Substitutions in a nanobody against a Microlunatus soli ArsR-family regulator

The target is an ArsR-family DNA-binding transcriptional regulator from Microlunatus soli.

Target sequence: MTPAVADESASLARLARALSDPVRLRMLVALSESPAYPSDLADALKVSPSNMLDHLRHLRECGLVESVPGGVGSFVRLADLHLVTAVEELRNSAAFAVTTRNARSGDRPAGIADESVILAGSCG

Starting nanobody, numbered sequentially along the chain: QVQLQESGGGLVQAGGSLRLSCVASGRITSSTAVVWFRQAPGKERKFVAAIGKSLILYAESVKGRFTISRDNAKNTVHLQMNSLKPEDTAVYYCHSYNQLTRDDYWGKGTQVTVSS

Predicted starting complex, target first:
């Protein structure tokens, strides 16, 4: 295995571990739509301020988010435009899987926020 | 370059309603998020509501009372504010963010005053 391939595998594993947490997934989905102040993100996602800061620190250490000046203050945003696209494609893939499972079972989708369906969906 | 103009603010009694509009002079695409913020005197700017490509979010303090919507044909985002409380008194700002270019723009704000 070449060093470049091994390095990519390690980077992908770090990304996968960051994404495995339900709260961090909800954060990344929200940030794929718009940058946010940490306190506003905590409020919108119903997460305590200290818990939000811990998750943000983890995402920053993984290189997935960054803090930048944005008008009147500092926003948190996804660090890379490829990550924005990747989060969108993961959402599309998860929504397809839920829709396909529901169609096969005859169940109808709940019809509420896609974010909760995507994050709470089960395929196992 | 996008320029944003808020309108619809004013003085209203508690329990009343106002409808804010944020009109953009530049192109607003499906990749553009629009967020309403508000700032009371001496306080930090706070999130109110956001409308993005596929997601709508509200601050807990306004859920059920405020509704954000978008009219793409008119390059306009609205904030319908019902059951207003004195605590809603603030300058309301709209903010636009383009996911692809990472450009962001602020409006100049519109005053909302809710009397008891």
């Amino acid at each position: 295995m070449t060093p470049a391939v091994a390095d990519e595998s390690a980077s992908l594993a770090r990304l996968a571990r960051a994404l495995s947490d339900p709260v961090r997934l909800r954060m990344l989905v929200a940030l794929s739509e718009s940058p946010a102040y940490p306190s506003d993100l905590a409020d919108a996602l119903k997460v305590s301020p200290s818990n939000m800061l811990d998750h943000l620190r983890h995402l920053r250490e993984c290189g997935l988010v960054e803090s930048v000046p944005g008008g009147v203050g500092s926003f948190v945003r996804l660090a890379d435009l490829h990550l924005v696209t990747a989060v969108e494609e993961l959402r599309n893939s998860a929504a397809f899987a839920v829709t396909t499972r529901n169609a096969r079972s005859g169940d109808r989708p709940a019809g509420i926020a896609d974010e909760s369906v995507i994050l709470a969906g089960s395929c196992g | 370059q996008v320029q944003l103009q808020e309108s619809g603010g004013g003085l209203v009694q508690a329990g009343g309603s106002l409808r804010l509009s944020c009109v953009a002079s530049g192109r607003i695409t499906s990749s553009t998020a629009v967020v309403w913020f508000r700032q009371a005197p001496g306080k930090e700017r706070k999130f109110v509501a956001a409308i993005g490509k596929s997601l709508i979010l509200y601050a807990e303090s306004v859920k059920g009372r405020f509704t954000i919507s978008r009219d793409n044909a008119k390059n306009t985002v609205h904030l319908q504010m019902n059951s207003l409380k004195p605590e809603d008194t603030a300058v309301y700002y709209c903010h636009s963010y383009n996911q692809l270019t990472r450009d962001d723009y602020w409006g100049k704000g519109t005053q909302v005053t809710v009397s008891s």

All structures and outcomes here are computed predictions, and none rests on measured binding.

1. The first candidate carries Leu55Lys in CDR2, where the leucine rests against target Glu33. The model expects binding to fall relative to the starting design, which remains the reference. No reliable pose emerges, but the result suggests that a nonpolar side chain suits this site better than a positive charge.

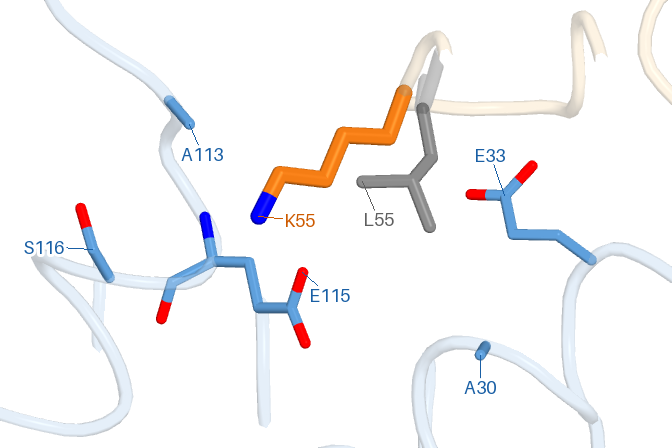
Leu55Lys overlaid on the earlier pose near target Ala30 and Glu33, with the old side chain gray, the new one orange and target residues blue. Dashes in these pictures mark polar contacts in a single prediction; the discussion ignores those that don't recur across predictions.

2. Ser54Thr changes a CDR2 serine that hydrogen-bonds to target Glu33 and Arg91. The substitution improves predicted binding and enters the reference. Threonine keeps these bonds, while binder Leu55 gains contact with target Val29 and a backbone hydrogen bond to Glu33; binder Arg45 leaves target Val72. The branched side chain may steady the loop.

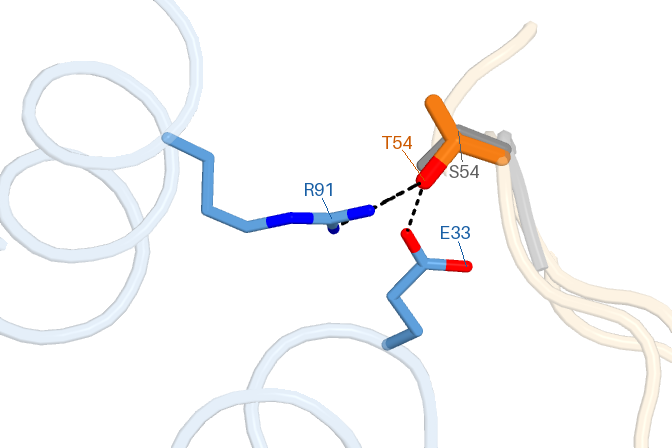
Ser54Thr with target Glu33 and Arg91.

3. Ile28Leu alters a CDR1 residue with no lasting target contact. It is predicted to leave the nanobody about as good a binder, and the reference keeps isoleucine. Leucine makes no lasting contact either, which probably explains the indifference.

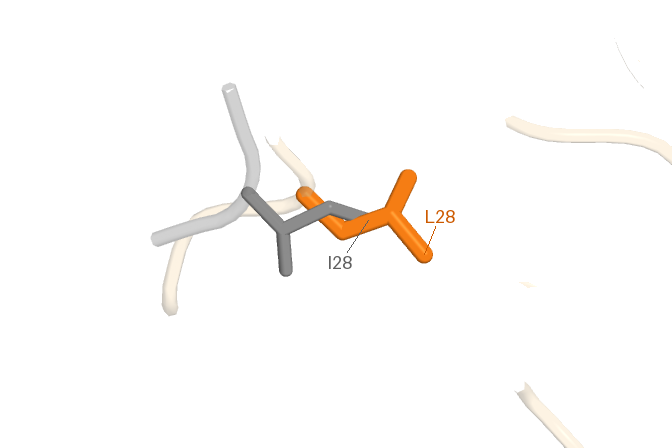
Ile28Leu, with no target residue near enough to show.

4. Leu55Phe replaces the leucine now lying against target Val29 and Glu33. In predicted binding, this variant falls far short of the reference. Its pose is uncertain, though the aromatic ring may be too bulky for the space beside the target helix.

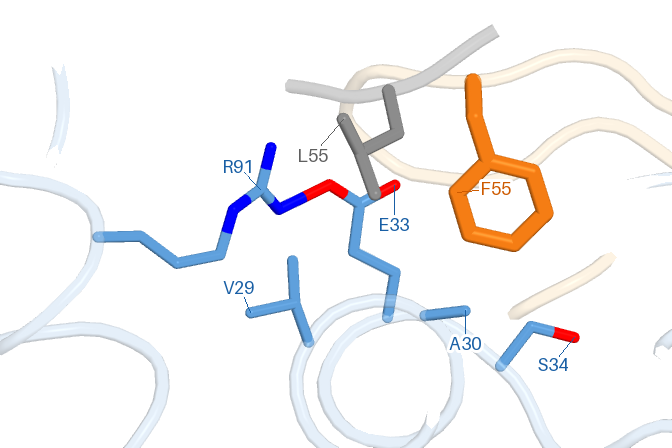
Leu55Phe with target Val29, Ala30 and Glu33.

5. Ser31Asp+Asn98His changes residues in CDR1 and CDR3, neither in stable contact with the target. Predicted affinity stands above that of the reference, and both substitutions are carried forward. Neither new residue engages the target, but binder Leu55, Leu57 and Tyr97 gain contacts with target Ala30, Ala44 and Ser34, respectively. The benefit appears indirect and cannot be assigned to either substitution.

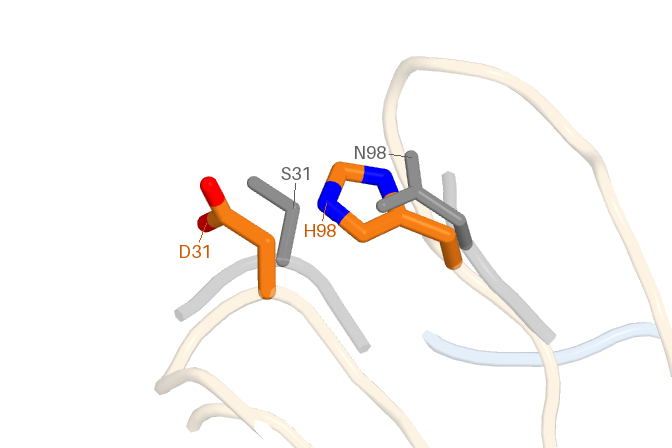
Ser31Asp+Asn98His, with no target residue near enough to show.

6. Lys53Met replaces a CDR2 lysine that lies against target Glu33 and forms a salt bridge with Glu88. The model expects binding to fall sharply. Methionine keeps only the backbone hydrogen bond to target Glu33. Since it is similar in size to lysine, the missing charge is the likely cause.

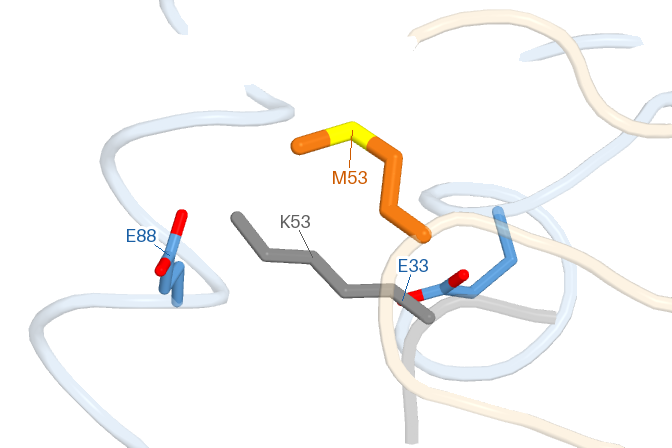
Lys53Met with target Glu33 and Glu88.

7. Gln99Arg changes a CDR3 glutamine that touches target Ser32 and Val84 and hydrogen-bonds to Glu88 and the Ser32 backbone. It improves predicted binding and joins the reference. Arginine lies against target Glu33 and forms a salt bridge with Glu88, suggesting that this acidic patch favors a second positive charge alongside binder Lys53.

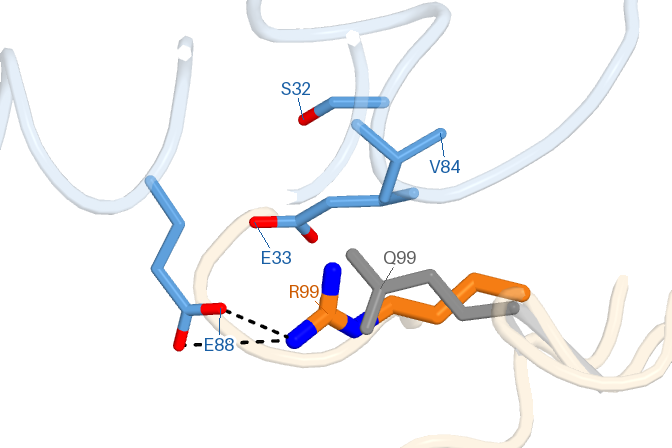
Gln99Arg with target Ser32, Glu33, Val84 and Glu88.

8. Thr54Ser+Arg99Lys alters the threonine bonded to target Glu33 and Arg91 and the arginine paired with Glu88. The pair leaves the nanobody a much weaker binder in the model. Lys99 keeps the salt bridge but shifts from target Glu33 to Val84, and Ser54 bonds only to target Arg91. A looser hold on Glu33 may be responsible, although the two effects are not separated.

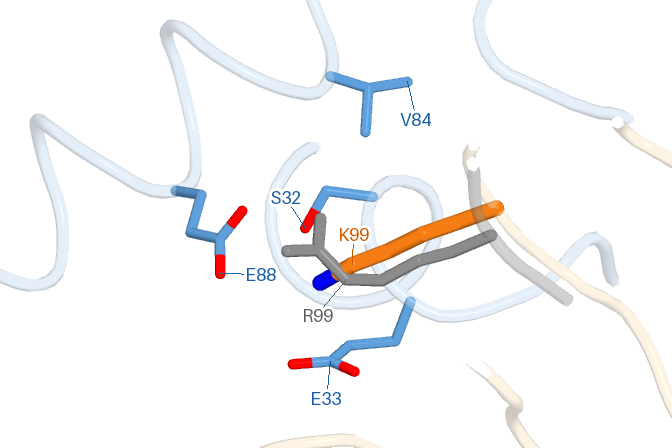
Arg99Lys with target Ser32, Glu33, Val84 and Glu88.

9. Leu55Asn puts a polar amide where leucine contacts target Val29, Ala30 and Glu33. The variant's computed binding greatly underperforms the reference. Asparagine only grazes target Glu33 and Arg91, and binder Lys53 loses its packing against Glu33. New polar contacts elsewhere apparently cannot replace the leucine's nonpolar fit.

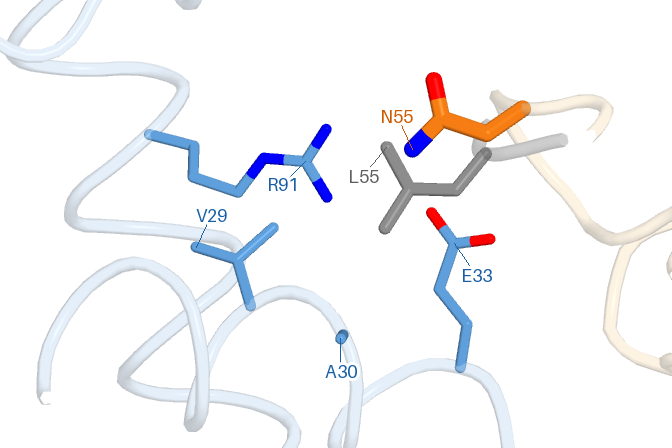
Leu55Asn with target Val29, Ala30, Glu33 and Arg91.

10. Thr32Ile+Arg99Gln changes a CDR1 residue without stable target contact and the arginine spanning target Glu33 and Glu88. Predicted affinity stands below that of the reference. Binder Ile32 stays unengaged, while Gln99 hydrogen-bonds to target Glu88 and the Ser32 backbone. Loss of the salt bridge is a plausible cause, consistent with candidate 7, though the isoleucine may contribute.

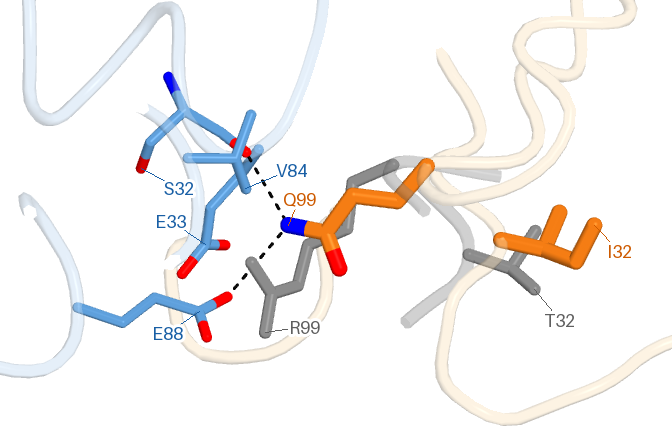
Thr32Ile+Arg99Gln with target Ser32, Glu33, Val84 and Glu88.

11. Arg102Gly replaces a CDR3 arginine that forms a salt bridge with target Glu66, hydrogen-bonds to the Leu78 backbone and lies against Leu81 and the like-charged Arg77. The model expects binding to drop steeply. Glycine merely brushes target Arg77, so the lost interactions probably outweigh any relief from charge repulsion.

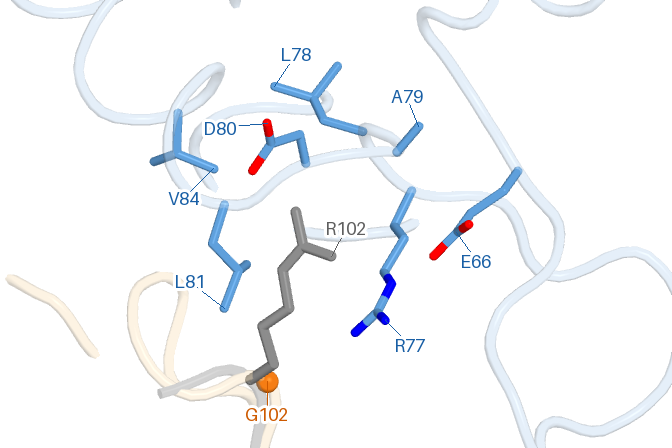
Arg102Gly with target Glu66, Arg77, Leu78 and Leu81.

12. Leu55Asp+Leu100Tyr changes the leucine against target Val29, Ala30 and Glu33 and a CDR3 leucine that skims target Leu81 and Val84. Together they greatly weaken predicted binding. Tyr100 settles against target Val84, while Asp55 pairs with target Arg91 but sits near the negative Glu33. Repulsion and lost packing at position 55 are plausible causes, though neither substitution is tested alone.

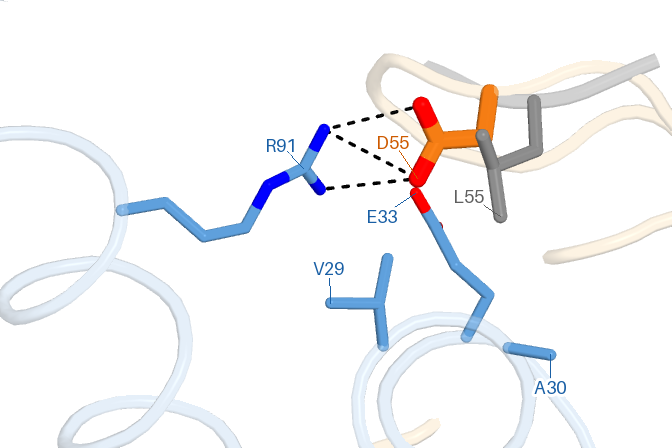
Leu55Asp with target Val29, Ala30, Glu33 and Arg91.

13. Gly52Tyr+Lys53Asn alters a CDR2 glycine in marginal contact with target Glu33 and the lysine paired with Glu88. The nanobody is predicted to be left a far weaker binder. The model cannot place it reliably; added bulk at position 52, lost charge at 53, or both could be responsible.

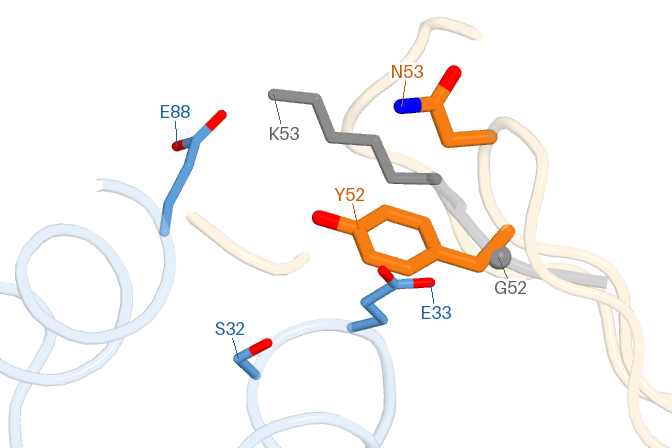
Gly52Tyr+Lys53Asn overlaid on the earlier pose, with target Ser32, Glu33 and Glu88.

14. Arg99Lys+Arg102Lys exchanges the arginines paired with target Glu88 and Glu66. The variant's modelled binding trails the reference by a wide margin, and no dependable pose is found. Both charges are preserved, which suggests that arginine's reach or hydrogen-bonding geometry matters at one or both sites.

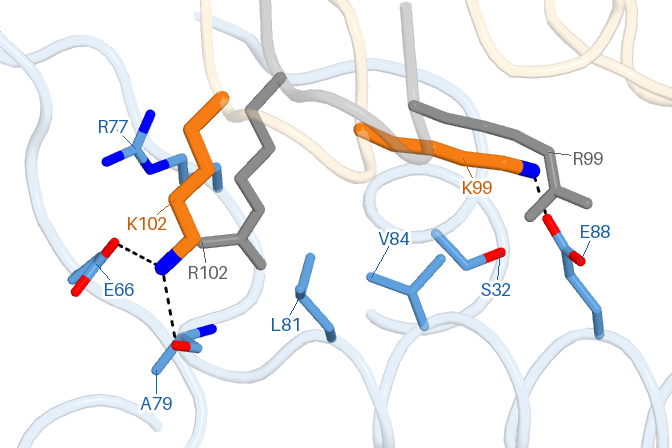
Arg99Lys+Arg102Lys with target Glu66, Arg77 and Glu88.

15. Thr54Ser+Arg102Asn changes the threonine bonded to target Glu33 and Arg91 and the arginine bonded to Glu66 and Leu78. Expected affinity stands far below that of the reference. Ser54 keeps its hydrogen bonds, but Asn102 retains only packing against target Arg77, and binder Leu55 loses target Val29. Candidates 2 and 11 suggest that both substitutions could contribute.

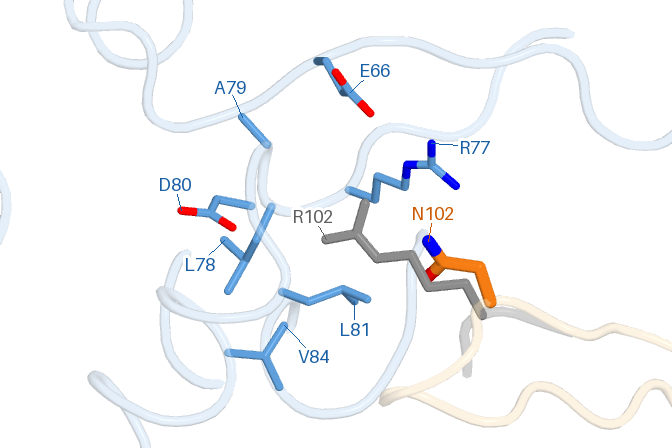
Arg102Asn with target Glu66, Arg77, Leu78 and Leu81.

16. Thr54Asp places an acid where threonine hydrogen-bonds to target Glu33 and Arg91. The model expects binding to fall. Only backbone hydrogen bonds to these residues remain, and the new carboxylate lies close to target Glu33, which probably repels it.

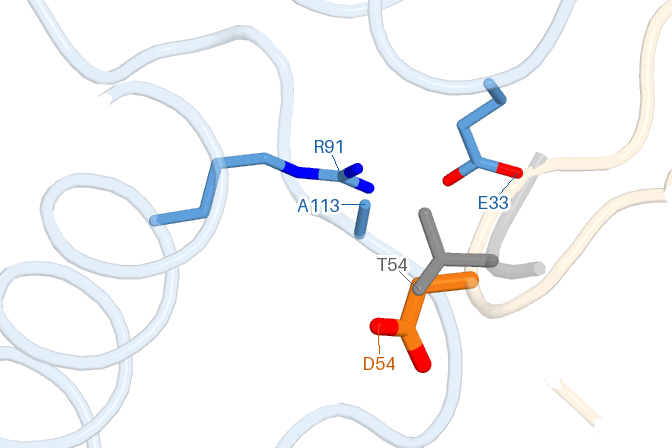
Thr54Asp with target Glu33 and Arg91.

17. Arg99Lys+Arg102Phe replaces the arginines that form salt bridges with target Glu88 and Glu66. The combination severely weakens predicted binding and yields no trustworthy pose. Phenylalanine cannot form a salt bridge, a likely cost that cannot be separated from the effect of Lys99.

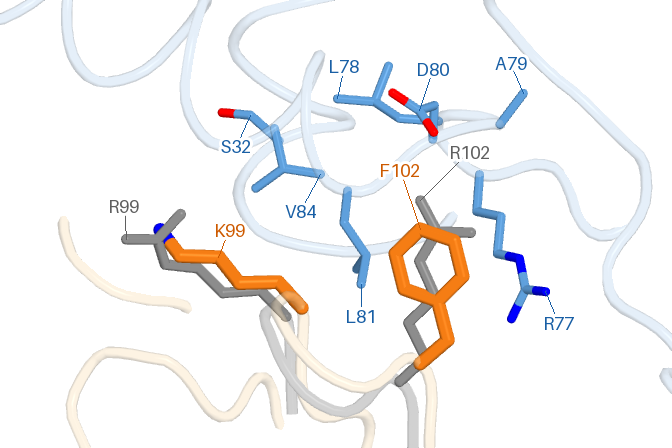
Arg99Lys+Arg102Phe with target Arg77, Leu81 and Glu88.

18. Tyr97His changes a CDR3 tyrosine resting on target Ser34 and Pro35. In the model, it leaves the nanobody a much weaker binder. Histidine touches the same residues, so its own contacts do not explain the result. The effect may be indirect, since binder Ala33 loses packing against target Ser34, as do binder Lys53 and Arg99 against target Glu33.

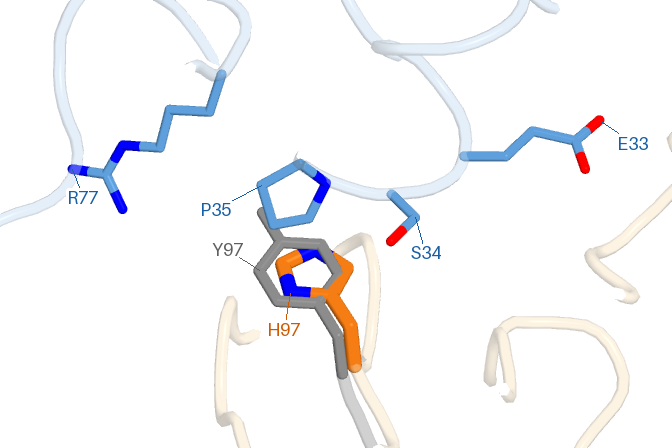
Tyr97His with target Glu33, Ser34 and Pro35.

The best design overall is candidate 7, which carries Ser31Asp+Ser54Thr+Asn98His+Gln99Arg. Its interface is modelled with confidence, and its predicted binding is far better than that of the starting design.

Final sequence: QVQLQESGGGLVQAGGSLRLSCVASGRITSDTAVVWFRQAPGKERKFVAAIGKTLILYAESVKGRFTISRDNAKNTVHLQMNSLKPEDTAVYYCHSYHRLTRDDYWGKGTQVTVSS

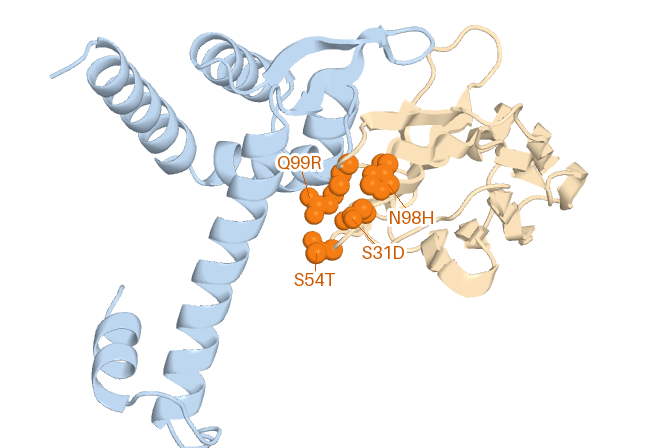
The final complex, with the target pale blue, the binder pale orange and side chains that differ from the start as orange spheres.

The predictions favor a binder that meets the target's acidic residues with long, positive side chains: Lys53 and Arg99 for target Glu88, and Arg102 for target Glu66 and the Leu78 backbone. Around target Glu33, they favor threonine at binder position 54 for hydrogen bonding, leucine at 55 against target Val29 and Ala30, and tyrosine at 97 over target Ser34 and Pro35. Binder Asp31 and His98 are favored as a pair, without stable contacts of their own. Framework residues Phe37, Phe47 and Trp106 add aromatic packing, but alternatives there are untested.

The predictions disfavor charged, polar or aromatic replacements for binder Leu55, an acid at 54, histidine at 97, and loss of positive charge at 53, 99 or 102. Charge alone appears insufficient, since exchanging Arg99 and Arg102 together for lysines also sharply lowers predicted binding.